User: The target is small ribosomal subunit protein uS17: MSEKDENVTETASATATAAERGYRKTRRGYVVSDKMEKTIVVQVEDRVKHALYGKVIRRTSKVKAHDEENSAGIGDLVVIAETRPLSATKNWRLVEILEKAK

The starting nanobody, numbered sequentially, is: QVQLVESGGGLVQPGGSLRLSCAASGSISKHRLRGWYRQAPGKQRELVAHIYSSGITDYADSVKGRFTISRDNAKNTVYLQMNSLKPEDTAVYYCNEVDLDKLFDEDASEDEVYSWGQGTQVTVSS

Predicted structure:
């Protein structure tokens, strides 16, 4: 479950050819924890549409993301991107805050 | 609708430098990922560098330390400073923009999310 939708990459095929090359993988989600220094926990929803049957499967997961400036807070809608991984778990980092919590 | 116009390409000797520019016009969204891709003859297009509206940057391993992406938000322009150029950097360089507000919108068409320039040729003579 590491690839982006291939039909979005006709001119940006680097994302379609490899998980770690070309486009960095990106996810959108809500911050559910910001208690650790420079680290947020983001709850993301993945939608997987079955090609043959059209069924949409919604799956949520929580990932840790690096927040260098401690800029995101609980409830913020954020974009995170996969960083160059060096650990057993994927590395993510905060790249945008789309909406601040009200 | 965003239009992207690249400039600054050309012919340069190995070890030389070039600065590419990508001016954006039209409907500008608040959250954007802007960057540069390149395609050498017979090869797949690959990411060179990109910059988020937050200011966060990424580089391909092959260009780290030699290329620098930057921006001028007042001019809606992204730059790629290319130093220590090598023959393997020869390619058509394309400016790209991703509208991050629409990337996750199931109703947005690909043309609303992704924008591409027409490309500028960079040739590093051996």
């Amino acid at each position: 479950m590491s690839e982006k939708d291939e039909n979005v990459t006709e001119t940006a095929s680097a994302t379609a050819t490899a998980a770690e090359r070309g486009y960095r993988k990106t996810r959108r989600g809500y911050v559910v924890s910001d208690k650790m220094e420079k680290t947020i926990v983001v709850q993301v929803e993945d939608r997987v549409k079955h090609a043959l049957y059209g069924k949409v499967i919604r799956r949520t997961s929580k990932v840790k993301a690096h927040d260098e400036e401690n800029s995101a807070g609980i409830g913020d809608l954020v974009v995170i991107a996969e960083t160059r991984p060096l650990s057993a778990t994927k590395n993510w980092r905060l790249v945008e805050i789309l909406e601040k919590a009200k | 609708q965003v239009q992207l116009v690249e400039s600054g390409g050309g012919l340069v000797q190995p070890g030389g430098s070039l600065r590419l520019s990508c001016a954006a016009s039209g409907s500008i969204s608040k959250h954007r990922l802007r960057g540069w891709y390149r395609q050498a003859p017979g090869k797949q297009r690959e990411l060179v560098a990109h910059i988020y509206s937050s200011g966060i940057t990424d580089y391909a391993d092959s260009v780290k330390g030699r290329f620098t992406i930057s921006r001028d938000n007042a001019k809606n322009t992204v730059y790629l400073q290319m130093n220590s150029l090598k023959p393997e950097d020869t390619a058509v360089y394309y400016c790209n923009e991703v509208d991050l507000d629409k990337l996750f919108d199931e109703d947005a068409s690909e043309d609303e999310v992704y924008s591409w320039g027409q490309g500028t040729q960079v040739t590093v003579s051996s």

Reply: All structures and outcomes here come from computation, not experiment.

User: What does Tyr52→Gln do in the nanobody's CDR2?

Reply: It comes out far behind in the prediction. Tyr52 rests against the target's Val95 and Glu96, whereas glutamine leaves no reliably modelled complex. The broad aromatic face probably matters here.

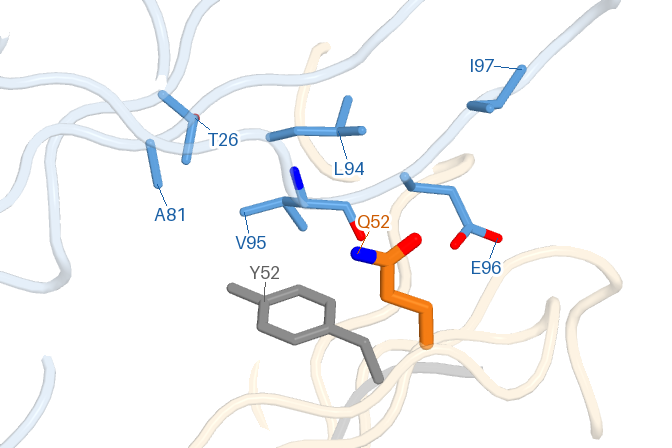
Tyr52→Gln near target Val95 and Glu96, with the old side chain gray, the new one orange and target residues blue. Here and below, any dashes link polar atoms that lie close in one sampled model; the text counts only contacts that most of the models share.

User: And Phe104→Leu in CDR3?

Reply: This scores far below the parent sequence. Phe104 lies across target Thr26, Arg27, Arg28 and Val79, and with leucine the nanobody cannot be confidently placed. A smaller hydrophobic side chain seems unable to replace the ring.

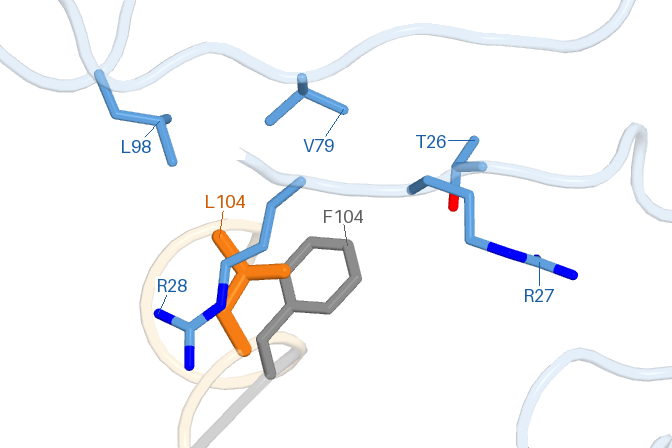
Phe104→Leu beside target Thr26, Arg27, Arg28 and Val79.

User: What about Ile28→Ser + Asp107→Tyr?

Reply: The pair comes out ahead and becomes the parent sequence. Neither position touches the target steadily, before or after, but framework Arg45 and Leu47 gain backbone-to-backbone hydrogen bonds with target Arg21. Any effect looks indirect, and neither substitution can be credited alone.

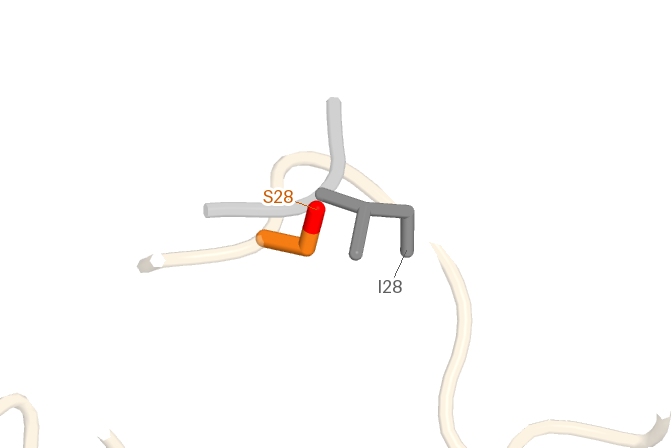
Ile28→Ser, with no target residue close enough to draw.

User: How does Thr57→Gln + Asp101→Phe + Phe104→Tyr fare?

Reply: It falls behind in the prediction. Position 57 still only grazes target Arg93, while Phe101 settles against target Leu98, which aspartate hardly reached. Tyr104 adds a hydrogen bond to target Thr26 but loses Val79. The binder's His31 gains contacts, yet its Tyr52 packing and Ser53 backbone bond with target Glu96 disappear, perhaps outweighing the gains.

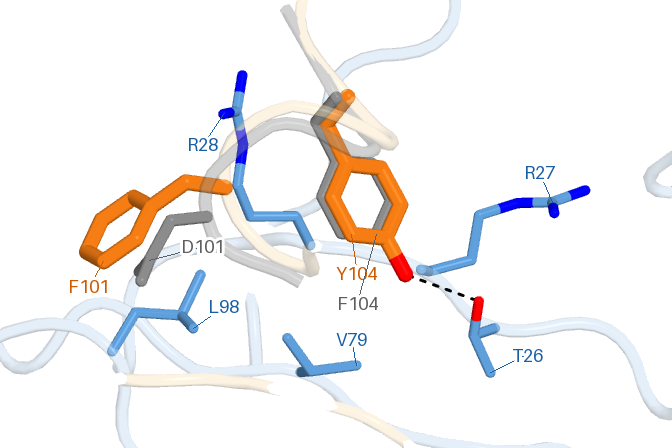
Phe104→Tyr + Asp101→Phe near target Thr26, Val79 and Leu98.

User: And Ser54→Arg in CDR2?

Reply: By the model, it is less likely to bind. Ser54 hydrogen-bonds to the backbone of target Val95 and, through its own backbone, to Glu96. Arginine trades both for a bond to target Ser71 and packing against Glu96, apparently a poorer fit.

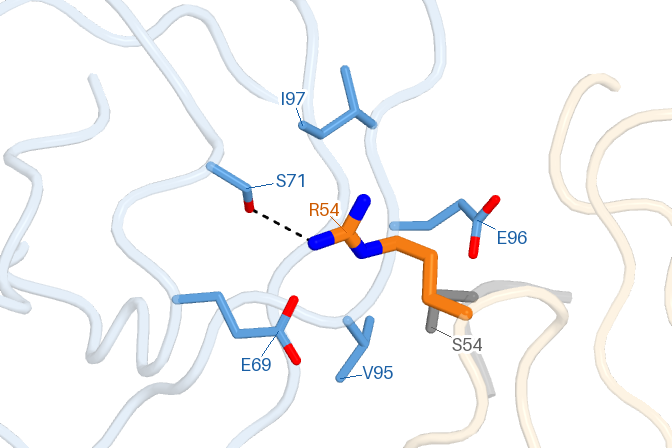
Ser54→Arg near target Ser71, Val95 and Glu96.

User: What happens with Tyr52→Arg + Ile56→Thr?

Reply: This step scores far below the parent sequence. Both original CDR2 residues press on target Val95, and the variant has no dependable pose. More polar side chains probably cover that valine poorly.

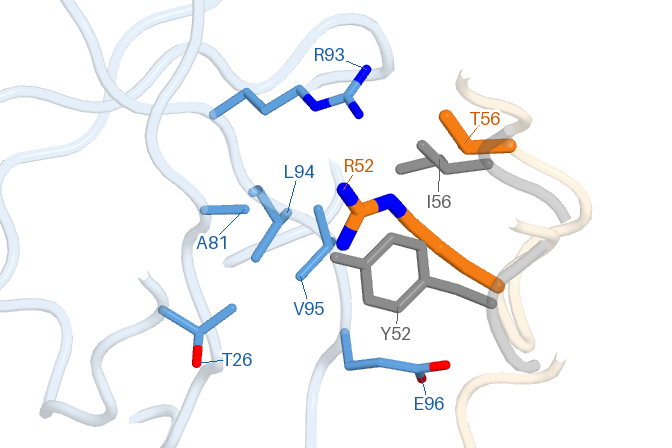
Tyr52→Arg + Ile56→Thr laid onto the earlier pose, near target Val95 and Glu96.

User: And Ser54→Asn + Leu100→Ile + Tyr114→His?

Reply: The prediction puts it far behind. In the parent sequence, Ser54 bonds to target Val95 and Glu96, Leu100 leans on that glutamate, and Tyr114 brushes target Ala16. No trustworthy complex emerges afterward, so the cause is unresolved.

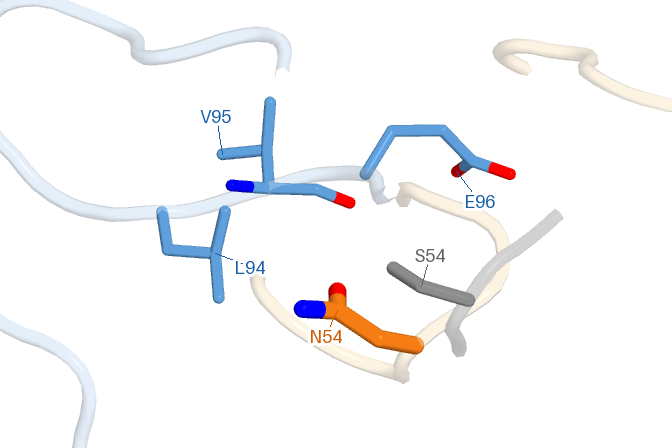
Ser54→Asn beside target Leu94, Val95 and Glu96.

User: What about Ser54→Ala alone?

Reply: It scores below the parent sequence. Alanine keeps the backbone bond to target Glu96, and the binder's Ser53 gains a bond there, but the link to target Val95 is gone. That suggests serine's hydroxyl matters, beyond its small size.

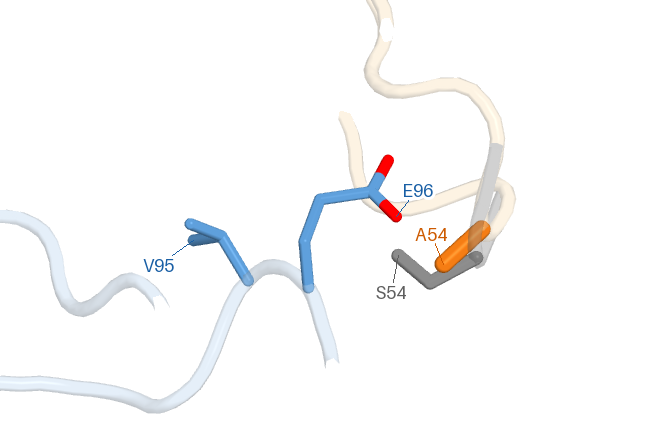
Ser54→Ala beside target Val95 and Glu96.

User: How about Tyr52→His + Ser54→Ile + Glu110→Gly?

Reply: This variant is far less likely to bind, by the model. Glu110 only skims target Ala16 and Thr17, while Tyr52 and Ser54 engage target Val95 and Glu96. No credible pose remains, and the earlier single substitutions make the CDR2 changes the likelier cause.

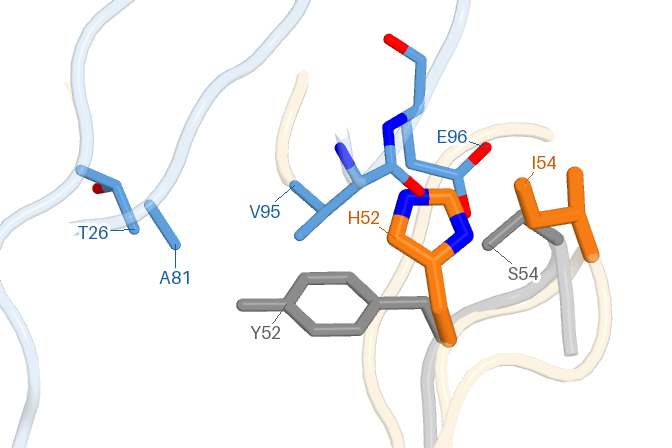
Tyr52→His + Ser54→Ile laid onto the earlier pose, near target Val95 and Glu96.

User: And Arg32→Asn + Asp101→Ile + Val113→Ile?

Reply: It scores above the parent sequence, and all three carry forward. Position 32 still barely reaches target Glu96, 101 loses its faint contact with target Leu98, and 113 has no steady partner either way. The pose shifts, and the binder's His31 and Ser53 gain hydrogen bonds to Glu96, which may explain the advantage.

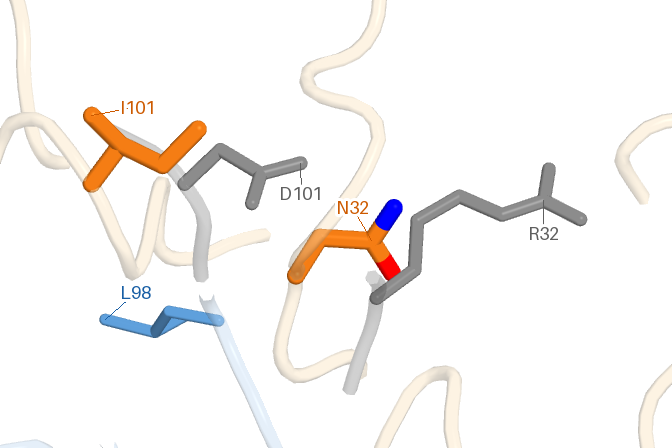
Arg32→Asn + Asp101→Ile with target Leu98.

User: What does Tyr114→Ile do in CDR3?

Reply: It comes out ahead in the prediction and joins the parent sequence. Tyrosine by now rests on target Thr17; isoleucine sits against Gly22 in a shifted pose. The binder's Leu33 meets target Tyr23, and framework Tyr37 packs and hydrogen-bonds at Gly22, while framework Leu47 lets go of target Arg21 and Gly22. The smaller side chain may let this target loop nestle closer.

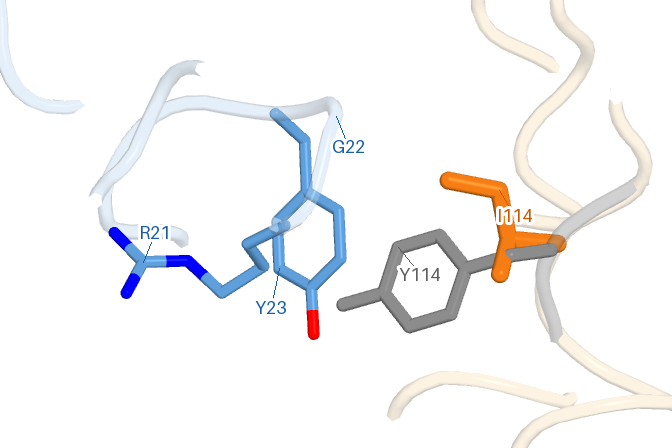
Tyr114→Ile near target Arg21, Gly22 and Tyr23, with the old binder laid onto the new pose.

User: And Asn96→Lys in CDR3?

Reply: The model rates it less likely to bind. Asn96 hydrogen-bonds to the backbone of target Gly22, whereas lysine merely grazes Tyr23. As the pose moves, the binder's Asp58 gains a salt bridge to target Arg93, but its Tyr37, His50 and Ser53 lose contacts. Lysine is probably too long to replace that short polar link.

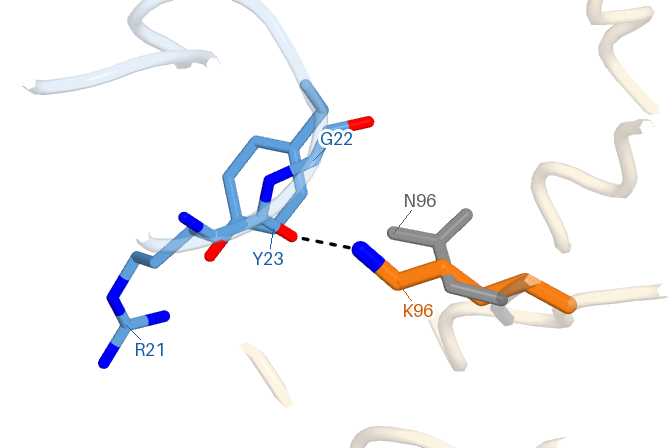
Asn96→Lys near target Arg21, Gly22 and Tyr23.

User: What about Ile56→Tyr + Val98→Ile + Ile114→Asn?

Reply: This step lands far behind. Tyr56 keeps target Val95 and adds Leu94, and position 98 stays against target Tyr23. Asn114, however, leaves target Gly22 and scarcely reaches Arg21. In the shifted pose, the binder's His31 and Leu47 gain contacts, but its Tyr37 loses target Ala19 and Gly22, plausibly the costlier change.

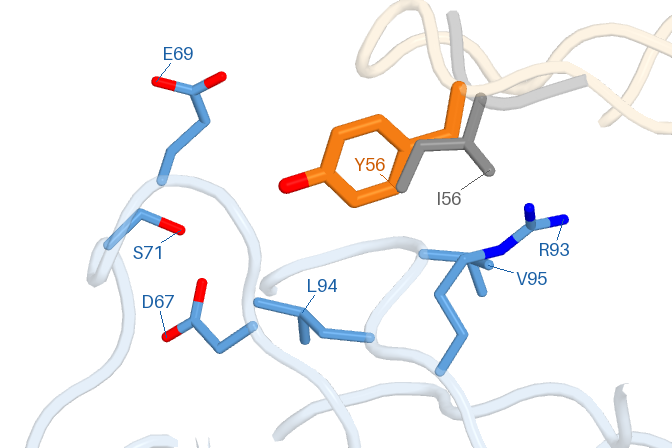
Ile56→Tyr near target Arg93, Leu94 and Val95.

User: And Ser109→Gln?

Reply: It scores about level with the parent sequence, which stays unchanged. Neither side chain at this CDR3 position makes lasting contact with the target.

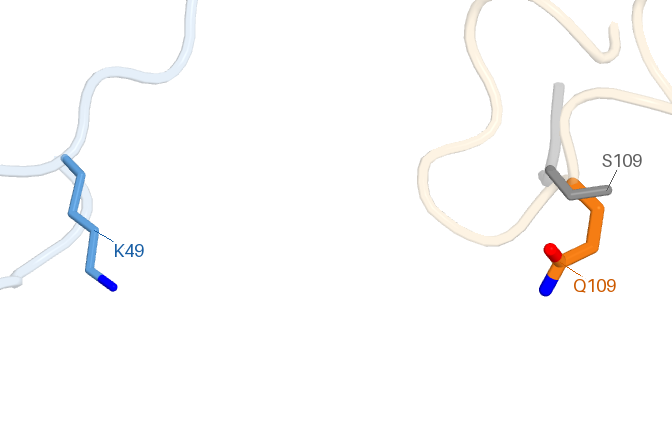
Ser109→Gln with target Lys49.

User: How does Leu33→Ile + Asp58→Ser fare?

Reply: It comes out behind. In CDR1, isoleucine barely meets target Tyr23, where leucine packed. In CDR2, serine gives up the salt bridge to target Arg24 and only brushes Arg93. The pose also shifts, moving the binder's Tyr37 off target Gly22 and its Glu110 near target Glu20, where like charges may repel.

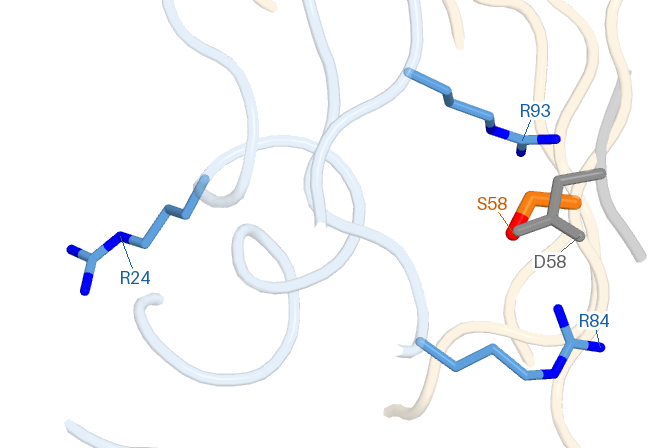
Asp58→Ser near target Arg24, Arg84 and Arg93.

User: And Thr57→Asn + Leu103→Phe + Asp105→Gly?

Reply: Binding is far less likely, by the model. In the parent sequence, Thr57 makes a backbone hydrogen bond to target Arg93, Leu103 lies against target Tyr23 and Thr26, and Asp105 has no steady partner. The variant cannot be placed reliably, so crowding by phenylalanine or loosening by glycine remains conjecture.

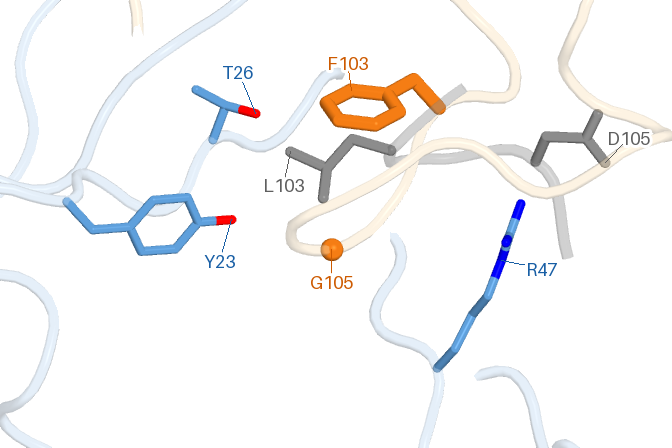
Leu103→Phe + Asp105→Gly near target Tyr23, Thr26 and Arg47.

User: What about His31→Ser + Ser54→Arg + Leu103→Val?

Reply: It scores below the parent sequence. Ser31 retains target Glu96 but loses Leu98, and Val103 retains target Tyr23 but loses Thr26, consistent with shorter reach. Arg54 again swaps serine's bonds for one to target Ser71. The binder's Ser53 backbone and Leu100 also disengage from Glu96.

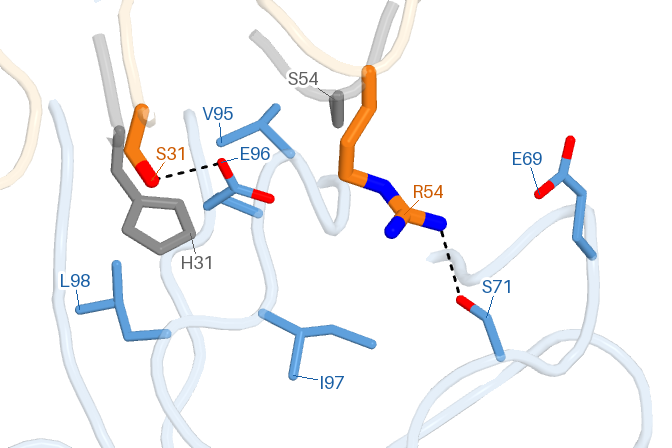
Ser54→Arg + His31→Ser near target Ser71, Glu96 and Leu98.

User: Which design is best overall?

Reply: The one carrying Ile28→Ser + Arg32→Asn + Asp101→Ile + Asp107→Tyr + Val113→Ile + Tyr114→Ile, which scores far above the start and has a confidently predicted interface: QVQLVESGGGLVQPGGSLRLSCAASGSSSKHNLRGWYRQAPGKQRELVAHIYSSGITDYADSVKGRFTISRDNAKNTVYLQMNSLKPEDTAVYYCNEVDLIKLFDEYASEDEIISWGQGTQVTVSS

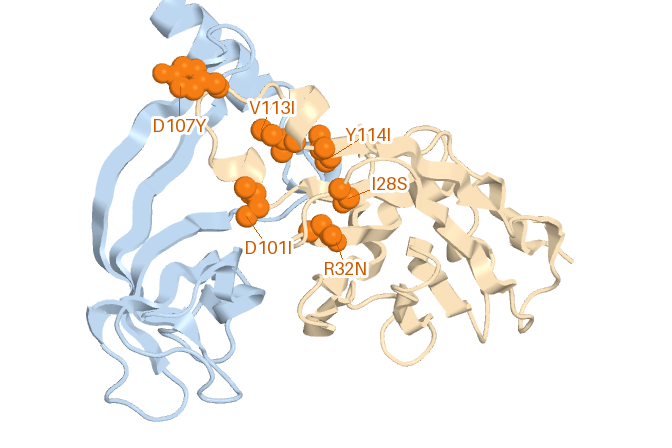
The final complex, with the target pale blue, the binder pale orange and side chains that differ from the start as orange spheres.

User: What does this target want from a binder?

Reply: Around target Val95 and Glu96, the predictions favor a binder with aromatic Tyr52, nonpolar Ile56 and Leu100, and hydrogen bonds from His31, Ser53 and Ser54. The target's Thr26 to Arg28 stretch suits the binder's Phe104 ring, with Leu103 alongside. At target Gly22 and Tyr23, they favor aliphatic packing from the binder's Ile114, Leu33 and Val98, plus hydrogen bonds from its Tyr37 and Asn96. The binder's acidic Asp58 and Asp61 pair with target Arg24 and Arg84.

Single substitutions give the clearest evidence, at binder positions 52, 54, 96, 104 and 114. The predictions argue against removing the rings at 52 or 104, dropping the hydroxyl at 54, or putting long, positively charged side chains at 54 or 96.